# Variants of a minibinder against a ubiquinol-cytochrome c chaperone domain-containing protein

The target was a ubiquinol-cytochrome c chaperone domain-containing protein from Hyphomicrobiales.

Target sequence: MLSAIQSLFRKSADTEPVYAIYNAIVAQSRQPYFYADWQVPDTVTGRFDMISLHMALLFRRLRGENGKHKDFSQAVFDVFFKDMDRSLREMGVTDLGVPKKIQKMGNIFFGLLAALSAAMDGKDAAALQDVLSRNIFDGQTGPHVEALADYLMAEDAVLAGQPVEAIAGGTIRFGVPA

Starting sequence of the 68-residue minibinder: MRELVLKIIARAKKDIGEEDYQKFRKGMLDALAKYEAVEDSDDSGAFIGVLSEMMRLMLTKMDAVADQ

This is the structural model for those sequences.
């Protein structure tokens, strides 16, 4: 079996790990308990917020090592926003409206990523709950905000235990809620 | 759009090292040029290019925090 055929498949699948990671993040973000039990709004915005939170966990895991995995993280982000563009158009958002919504989503994402990562680096539960309260729950506080914060801290630790090479190869595992 | 991109570029100069800054500046200006070349203002693909370059800045900052 000549490597030329295998090389062609590898080139054709160069982005396969990126899509695998993105799809795993989307699947985890759709778990019903976030919306039913933890009261994340089951809206386009709430679903975008949940994907954004899990994307932040991914980017935190892949950071460092002099940017060894920066291109992979970039590729997953690019897939995320291309998928958002496609989804908005499939929902009937006008061609003129899509760029404005994508810009707003980008601004929300960057603000959320920065604030979330800073709170998590500080192991500051109150700061993390405040970020979630303001960005996802319209300023509401309570046990459901605390539960989502605890989930994110636990998942950050779960990902820290997974080999980066496996994640970059398309394999990511999230914890199973009780 | 142009004014926003130029402000973002100017701010980044203070936030990251010179080599990373020059890569970011070039990428943002290239993305802006593609965006401005599109006569149809509904082309989100060109704008996603701008967001992609902003993400590169964010990832550079996150790497710096992790590597210190």

All structures and outcomes described here were predicted by computation, and none was measured in an experiment.

## T60K

The T60K variant was predicted to bind about as tightly as the starting design, which remained the parent sequence. Binder Thr60, in helix 3, had formed a hydrogen bond with target Lys70, whereas the new lysine found no consistent partner. A hydrogen bond from binder Ser52 to target Gln74 also disappeared, as did the contact of binder Leu59 with target Lys70. These interactions seemed to contribute little.

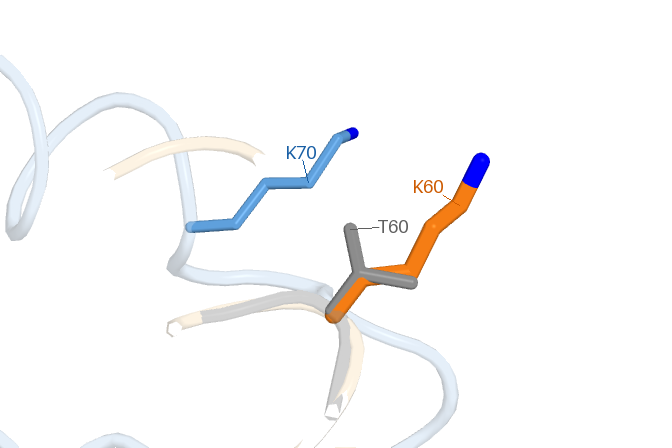
T60K beside target Lys70, with the old side chain in gray, the new one in orange and the target in blue. Only one of the repeated predictions is pictured each time, with dashes for its possible hydrogen bonds; the description keeps to bonds found in a majority of the models.

## M55N

M55N was predicted to strengthen binding and was carried forward. Binder Met55, in helix 3, had rested against target Phe59, Gln74, Phe77, Phe109, Phe110 and Leu113. The shorter asparagine reached only Gln74, Phe77 and Phe110, but it formed a hydrogen bond with Gln74. Nearby, binder Arg56 gained packing against the same glutamine, and binder Met58 lost contact with target Phe110. Pairing with a polar group beside this aromatic patch may have outweighed the lost hydrophobic contact.

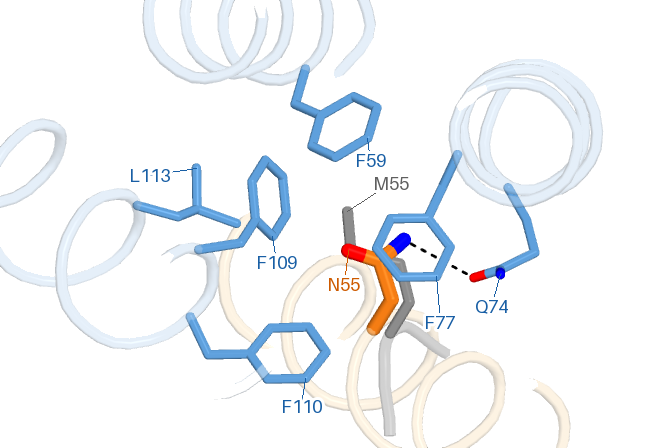
M55N with target Phe59, Gln74, Phe77, Phe109, Phe110 and Leu113.

## R11Q

By the score, R11Q was superior, and this variant became the parent sequence. Neither arginine nor glutamine at this position in binder helix 1 made a sustained contact with the target. Elsewhere, packing was lost between binder Leu51 and target Ile102, and between binder Asn55 and target Gln74. The mutation removed a positive charge, but the contacts did not explain the improvement.

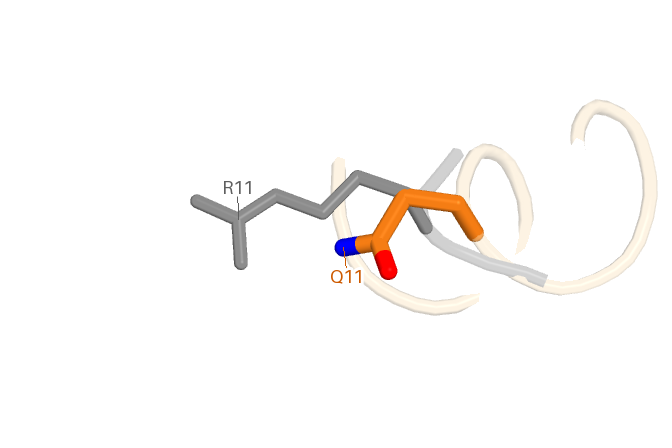
R11Q, with no target residue near enough to be shown.

## S44G

The S44G variant was expected to be a much weaker binder and was set aside. Binder Ser44, near the beginning of helix 3, had hydrogen-bonded to target Asp85 and Arg89. Glycine only grazed these residues and target Pro99, and renewed contact between binder Leu51 and target Ile102 did not compensate. A serine hydroxyl can both donate and accept hydrogen bonds, which suits a neighboring aspartate and arginine, so its removal probably accounted for much of the decline.

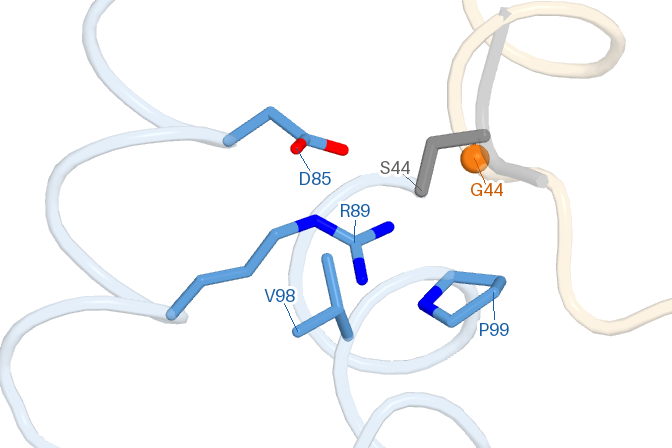
S44G with target Asp85, Arg89, Val98 and Pro99.

## L51R

L51R was predicted to weaken binding, so leucine was retained. In helix 3, binder Leu51 had lain against target Phe77, Phe81, Gly106 and Phe110. Arginine kept the Phe81 and Gly106 contacts and formed hydrogen bonds with target Asn107 and the backbone of Gln103 and Gly106. Binder Tyr35 also engaged target Gln103. The added bonds apparently could not repay the lost aromatic contacts and the cost of placing a charge in a largely nonpolar site.

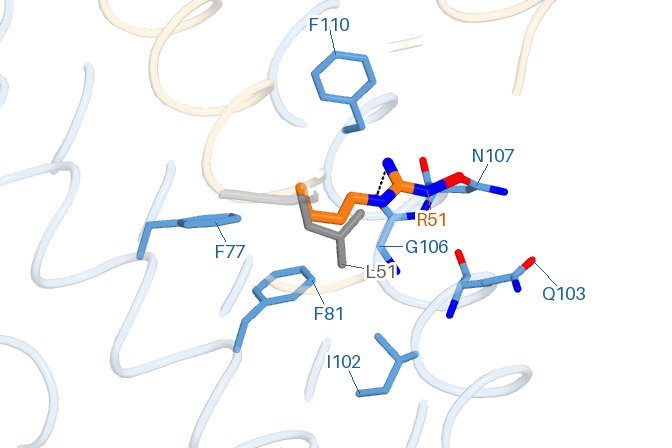
L51R with target Phe77, Phe81, Ile102, Gln103, Gly106, Asn107 and Phe110.

## S44W

With S44W, the design was far inferior by the score, and the mutation was dropped. Tryptophan leaned on target Asp85, Arg89 and Ile102 but reproduced neither of the serine's hydrogen bonds. Farther along the helix, binder Leu51, Met58 and Met62 lost contact with target Phe110, Ala114 and Leu113, respectively, although Met58 gained target Phe59. The bulky ring may therefore have compounded the loss of hydrogen bonds by disturbing how the helix sat.

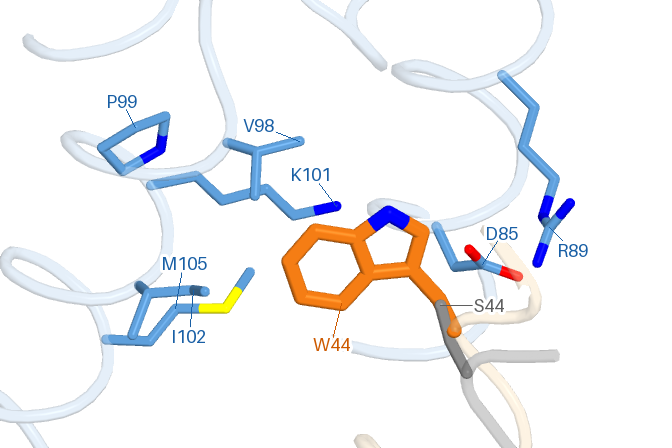
S44W with surrounding target residues, including Asp85, Arg89 and Ile102.

## S44F

The S44F variant was predicted to bind more weakly than the parent sequence and was not kept. Phenylalanine touched target Asp85 and Val98 but could not replace the hydrogen bonds to Asp85 and Arg89. Binder Ile48 and Leu51 lost some packing, while binder Asn55 and Met58 gained some. The penalty was smaller than with glycine or tryptophan, yet all three results suggested that the site favored a small hydrogen-bonding side chain.

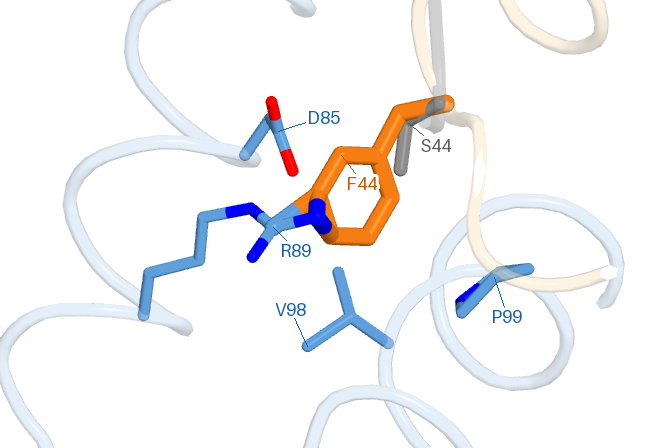
S44F with target Asp85, Arg89, Val98 and Pro99.

## R56P

R56P was predicted to weaken binding greatly and was discarded. Binder Arg56 had formed a salt bridge with target Asp71, along with packing and a backbone hydrogen bond to target Gln74. The variant could not be placed reliably on the target, so its contacts were unknown. Proline lacks both the charge and a backbone amide hydrogen, and it plausibly distorted helix 3 as well as removing the salt bridge.

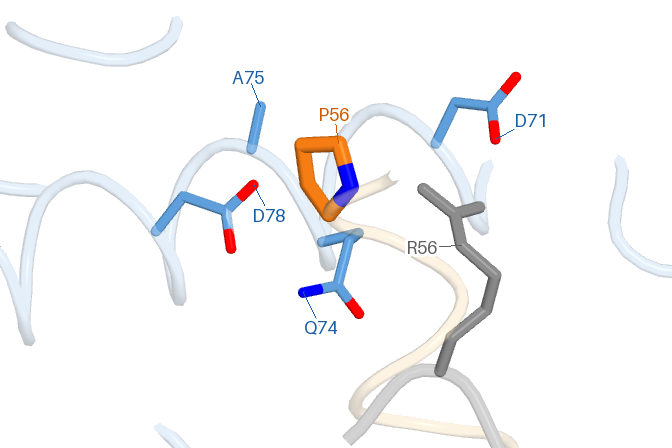
R56P superimposed on the pose of the parent sequence, with target Asp71, Gln74, Ala75 and Asp78.

## S41V

S41V left predicted binding essentially unchanged and was not adopted. In the binder loop before helix 3, serine and valine alike only brushed target Leu96 and Pro99. Binder Leu51 regained contact with target Ile102 without evident benefit. Position 41 was probably too peripheral for added hydrophobicity to matter.

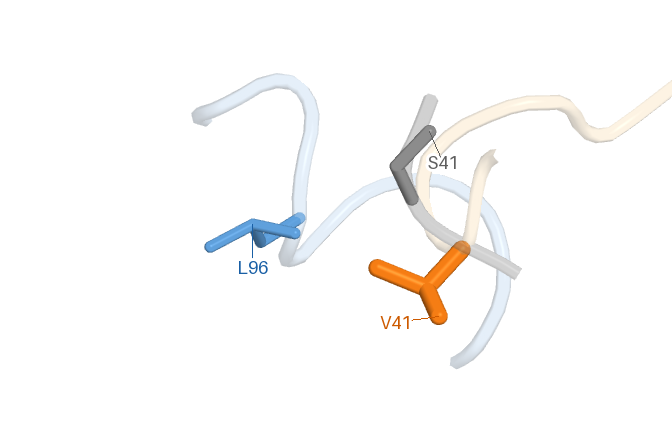
S41V beside target Leu96.

## D42G + F47I

The D42G + F47I variant was expected to be a stronger binder, and both mutations entered the parent sequence. In the binder loop, Asp42 had made a backbone hydrogen bond to target Arg89 but had also sat against the like-charged target Asp95. Glycine lost that bond and only skimmed target Asp95 and Pro99. In helix 3, binder Phe47 had contacted target Ile102 and Gln103, whereas isoleucine contacted Pro99 and Gln103. Binder Tyr35 also settled against target Gln103. Relief of charge repulsion, a better fit of the smaller hydrophobic residue, or both could have helped, as neither mutation was examined alone.

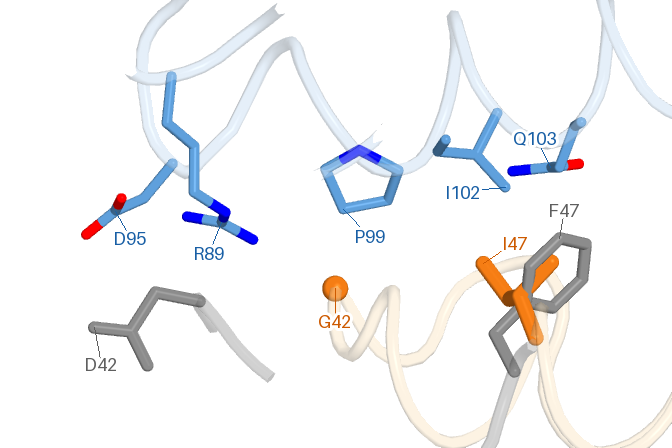
D42G + F47I with target Arg89, Asp95, Pro99, Ile102 and Gln103.

## L4K

By the score, L4K was about level with the parent sequence, which stayed in place. Binder Leu4, in helix 1, had touched target Asn107, Phe110 and Gly111. Lysine kept Asn107 and Gly111, while binder Met1 and Ile8 took up contact with Phe110. These neighbors may have compensated by covering the aromatic ring.

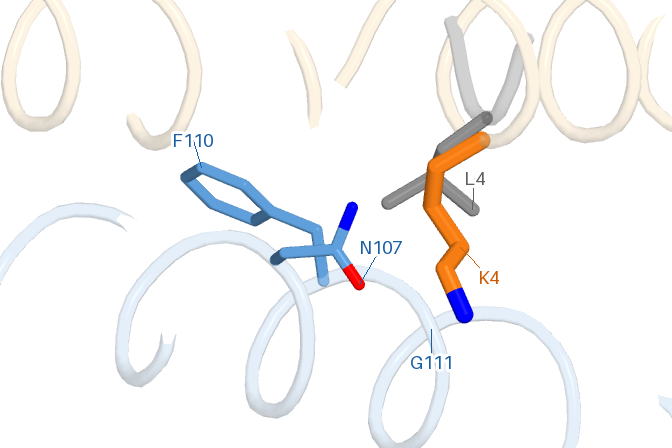
L4K with target Asn107, Phe110 and Gly111.

## M58V

The M58V variant was expected to be a comparable binder and was not carried forward. Binder Met58, in helix 3, had reached target Phe110, Leu113 and Ala114, and valine kept the first two. A smaller hydrophobic side chain thus appeared sufficient here.

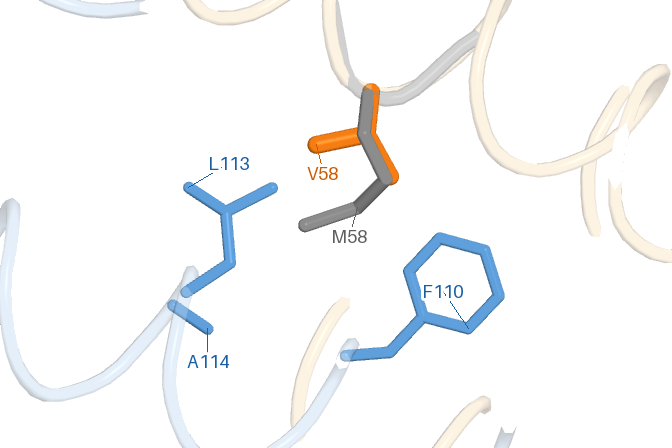
M58V with target Phe110, Leu113 and Ala114.

## I8F + L51I

Together, I8F + L51I made no appreciable difference to predicted binding, and neither was retained. In binder helix 1, Phe8 added target Phe110 to the Ala114 contact made by isoleucine. Binder Ile51 kept target Phe81, lost Gly106 and gained Phe77, Ile102 and Phe110. Binder Met1 also gained contacts, but binder Arg56 came near the like-charged target Lys70. Broader hydrophobic packing brought no net advantage, although opposing effects could have canceled.

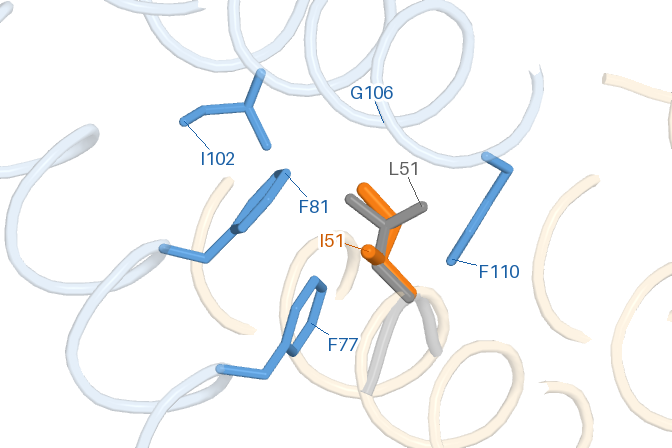
The L51I mutation of I8F + L51I, with target Phe77, Phe81, Ile102, Gly106 and Phe110.

## I8Y + L51R

The I8Y + L51R variant was predicted to bind far more weakly and was rejected. Binder Tyr8 kept contact with target Ala114, added Phe110 and hydrogen-bonded to the backbone of Phe110 and Gly111. Binder Arg51 again bonded to target Asn107 and the backbone of Gln103 and Gly106, but gave up the leucine's contact with Phe81. Target Gln103 gained a hydrogen bond from binder Tyr35 and lost one from the backbone of binder Glu39. Binder Met1 and Leu4 lost some packing, and binder Arg56 approached target Lys70. L51R had been unfavorable alone in an earlier parent sequence and probably contributed, but the share due to I8Y could not be separated.

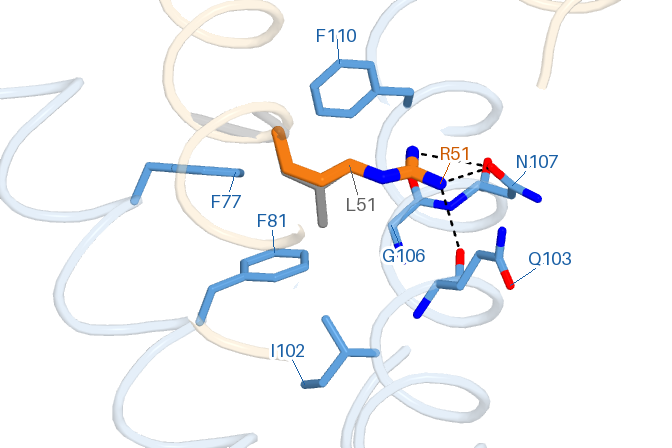
The L51R mutation of I8Y + L51R, with target residues including Phe81, Gln103, Gly106 and Asn107.

## A66E

A66E was predicted neither to strengthen nor to weaken binding appreciably, so alanine stayed. Near the end of helix 3, binder Ala66 had touched target Arg63. Glutamate added a salt bridge with that arginine and contact with target Gly64. Competition from water at the edge of the interface may have left the ion pair with little net value.

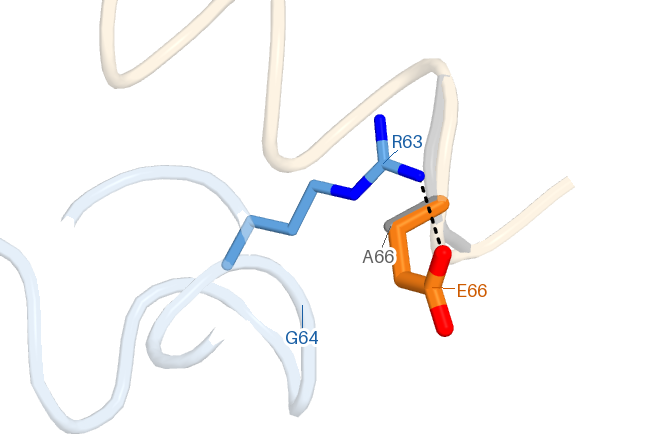
A66E with target Arg63 and Gly64.

## R11Q + D42G + F47I + M55N

The best design overall carried R11Q + D42G + F47I + M55N. It was far superior to the starting design by the score, and its interface was predicted with confidence.

Final sequence: MRELVLKIIAQAKKDIGEEDYQKFRKGMLDALAKYEAVEDSGDSGAIIGVLSEMNRLMLTKMDAVADQ

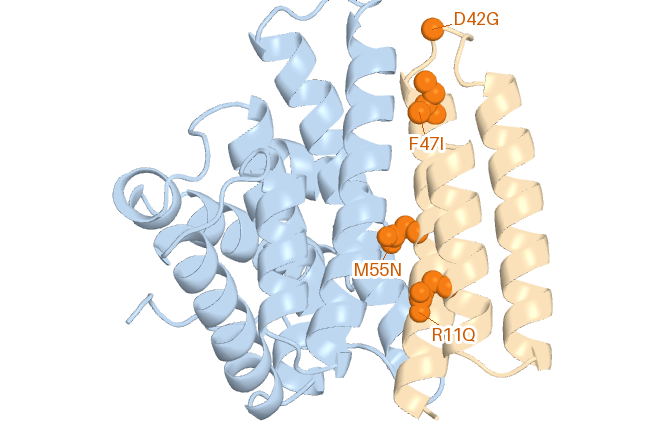
The final complex, with the target in pale blue, the binder in pale orange and the side chains that differ from the start as orange spheres.

The predictions favored a binder whose helix 3 carried most of the interface, with nonpolar residues at positions 47, 48, 51, 54, 58, 59 and 62 covering a target surface that included Phe59, Phe81, Pro99, Ile102, Phe110 and Leu113. Among these, they favored well-placed polar side chains: serine at 44 for target Asp85 and Arg89, and asparagine at 55 for target Gln74. Binder Arg56 paired with target Asp71, although only proline was tried in its place. Glutamine was preferred to arginine at binder position 11, as was Gly42 with Ile47 to the original pair.

The changes to avoid in the binder, according to the predictions, were glycine or a bulky aromatic residue at 44, arginine at 51 and proline at 56. An acidic residue beside target Asp95 was also a possible liability. Extra contacts alone did not ensure tighter predicted binding, which seemed to depend more on matching each side chain to its surroundings.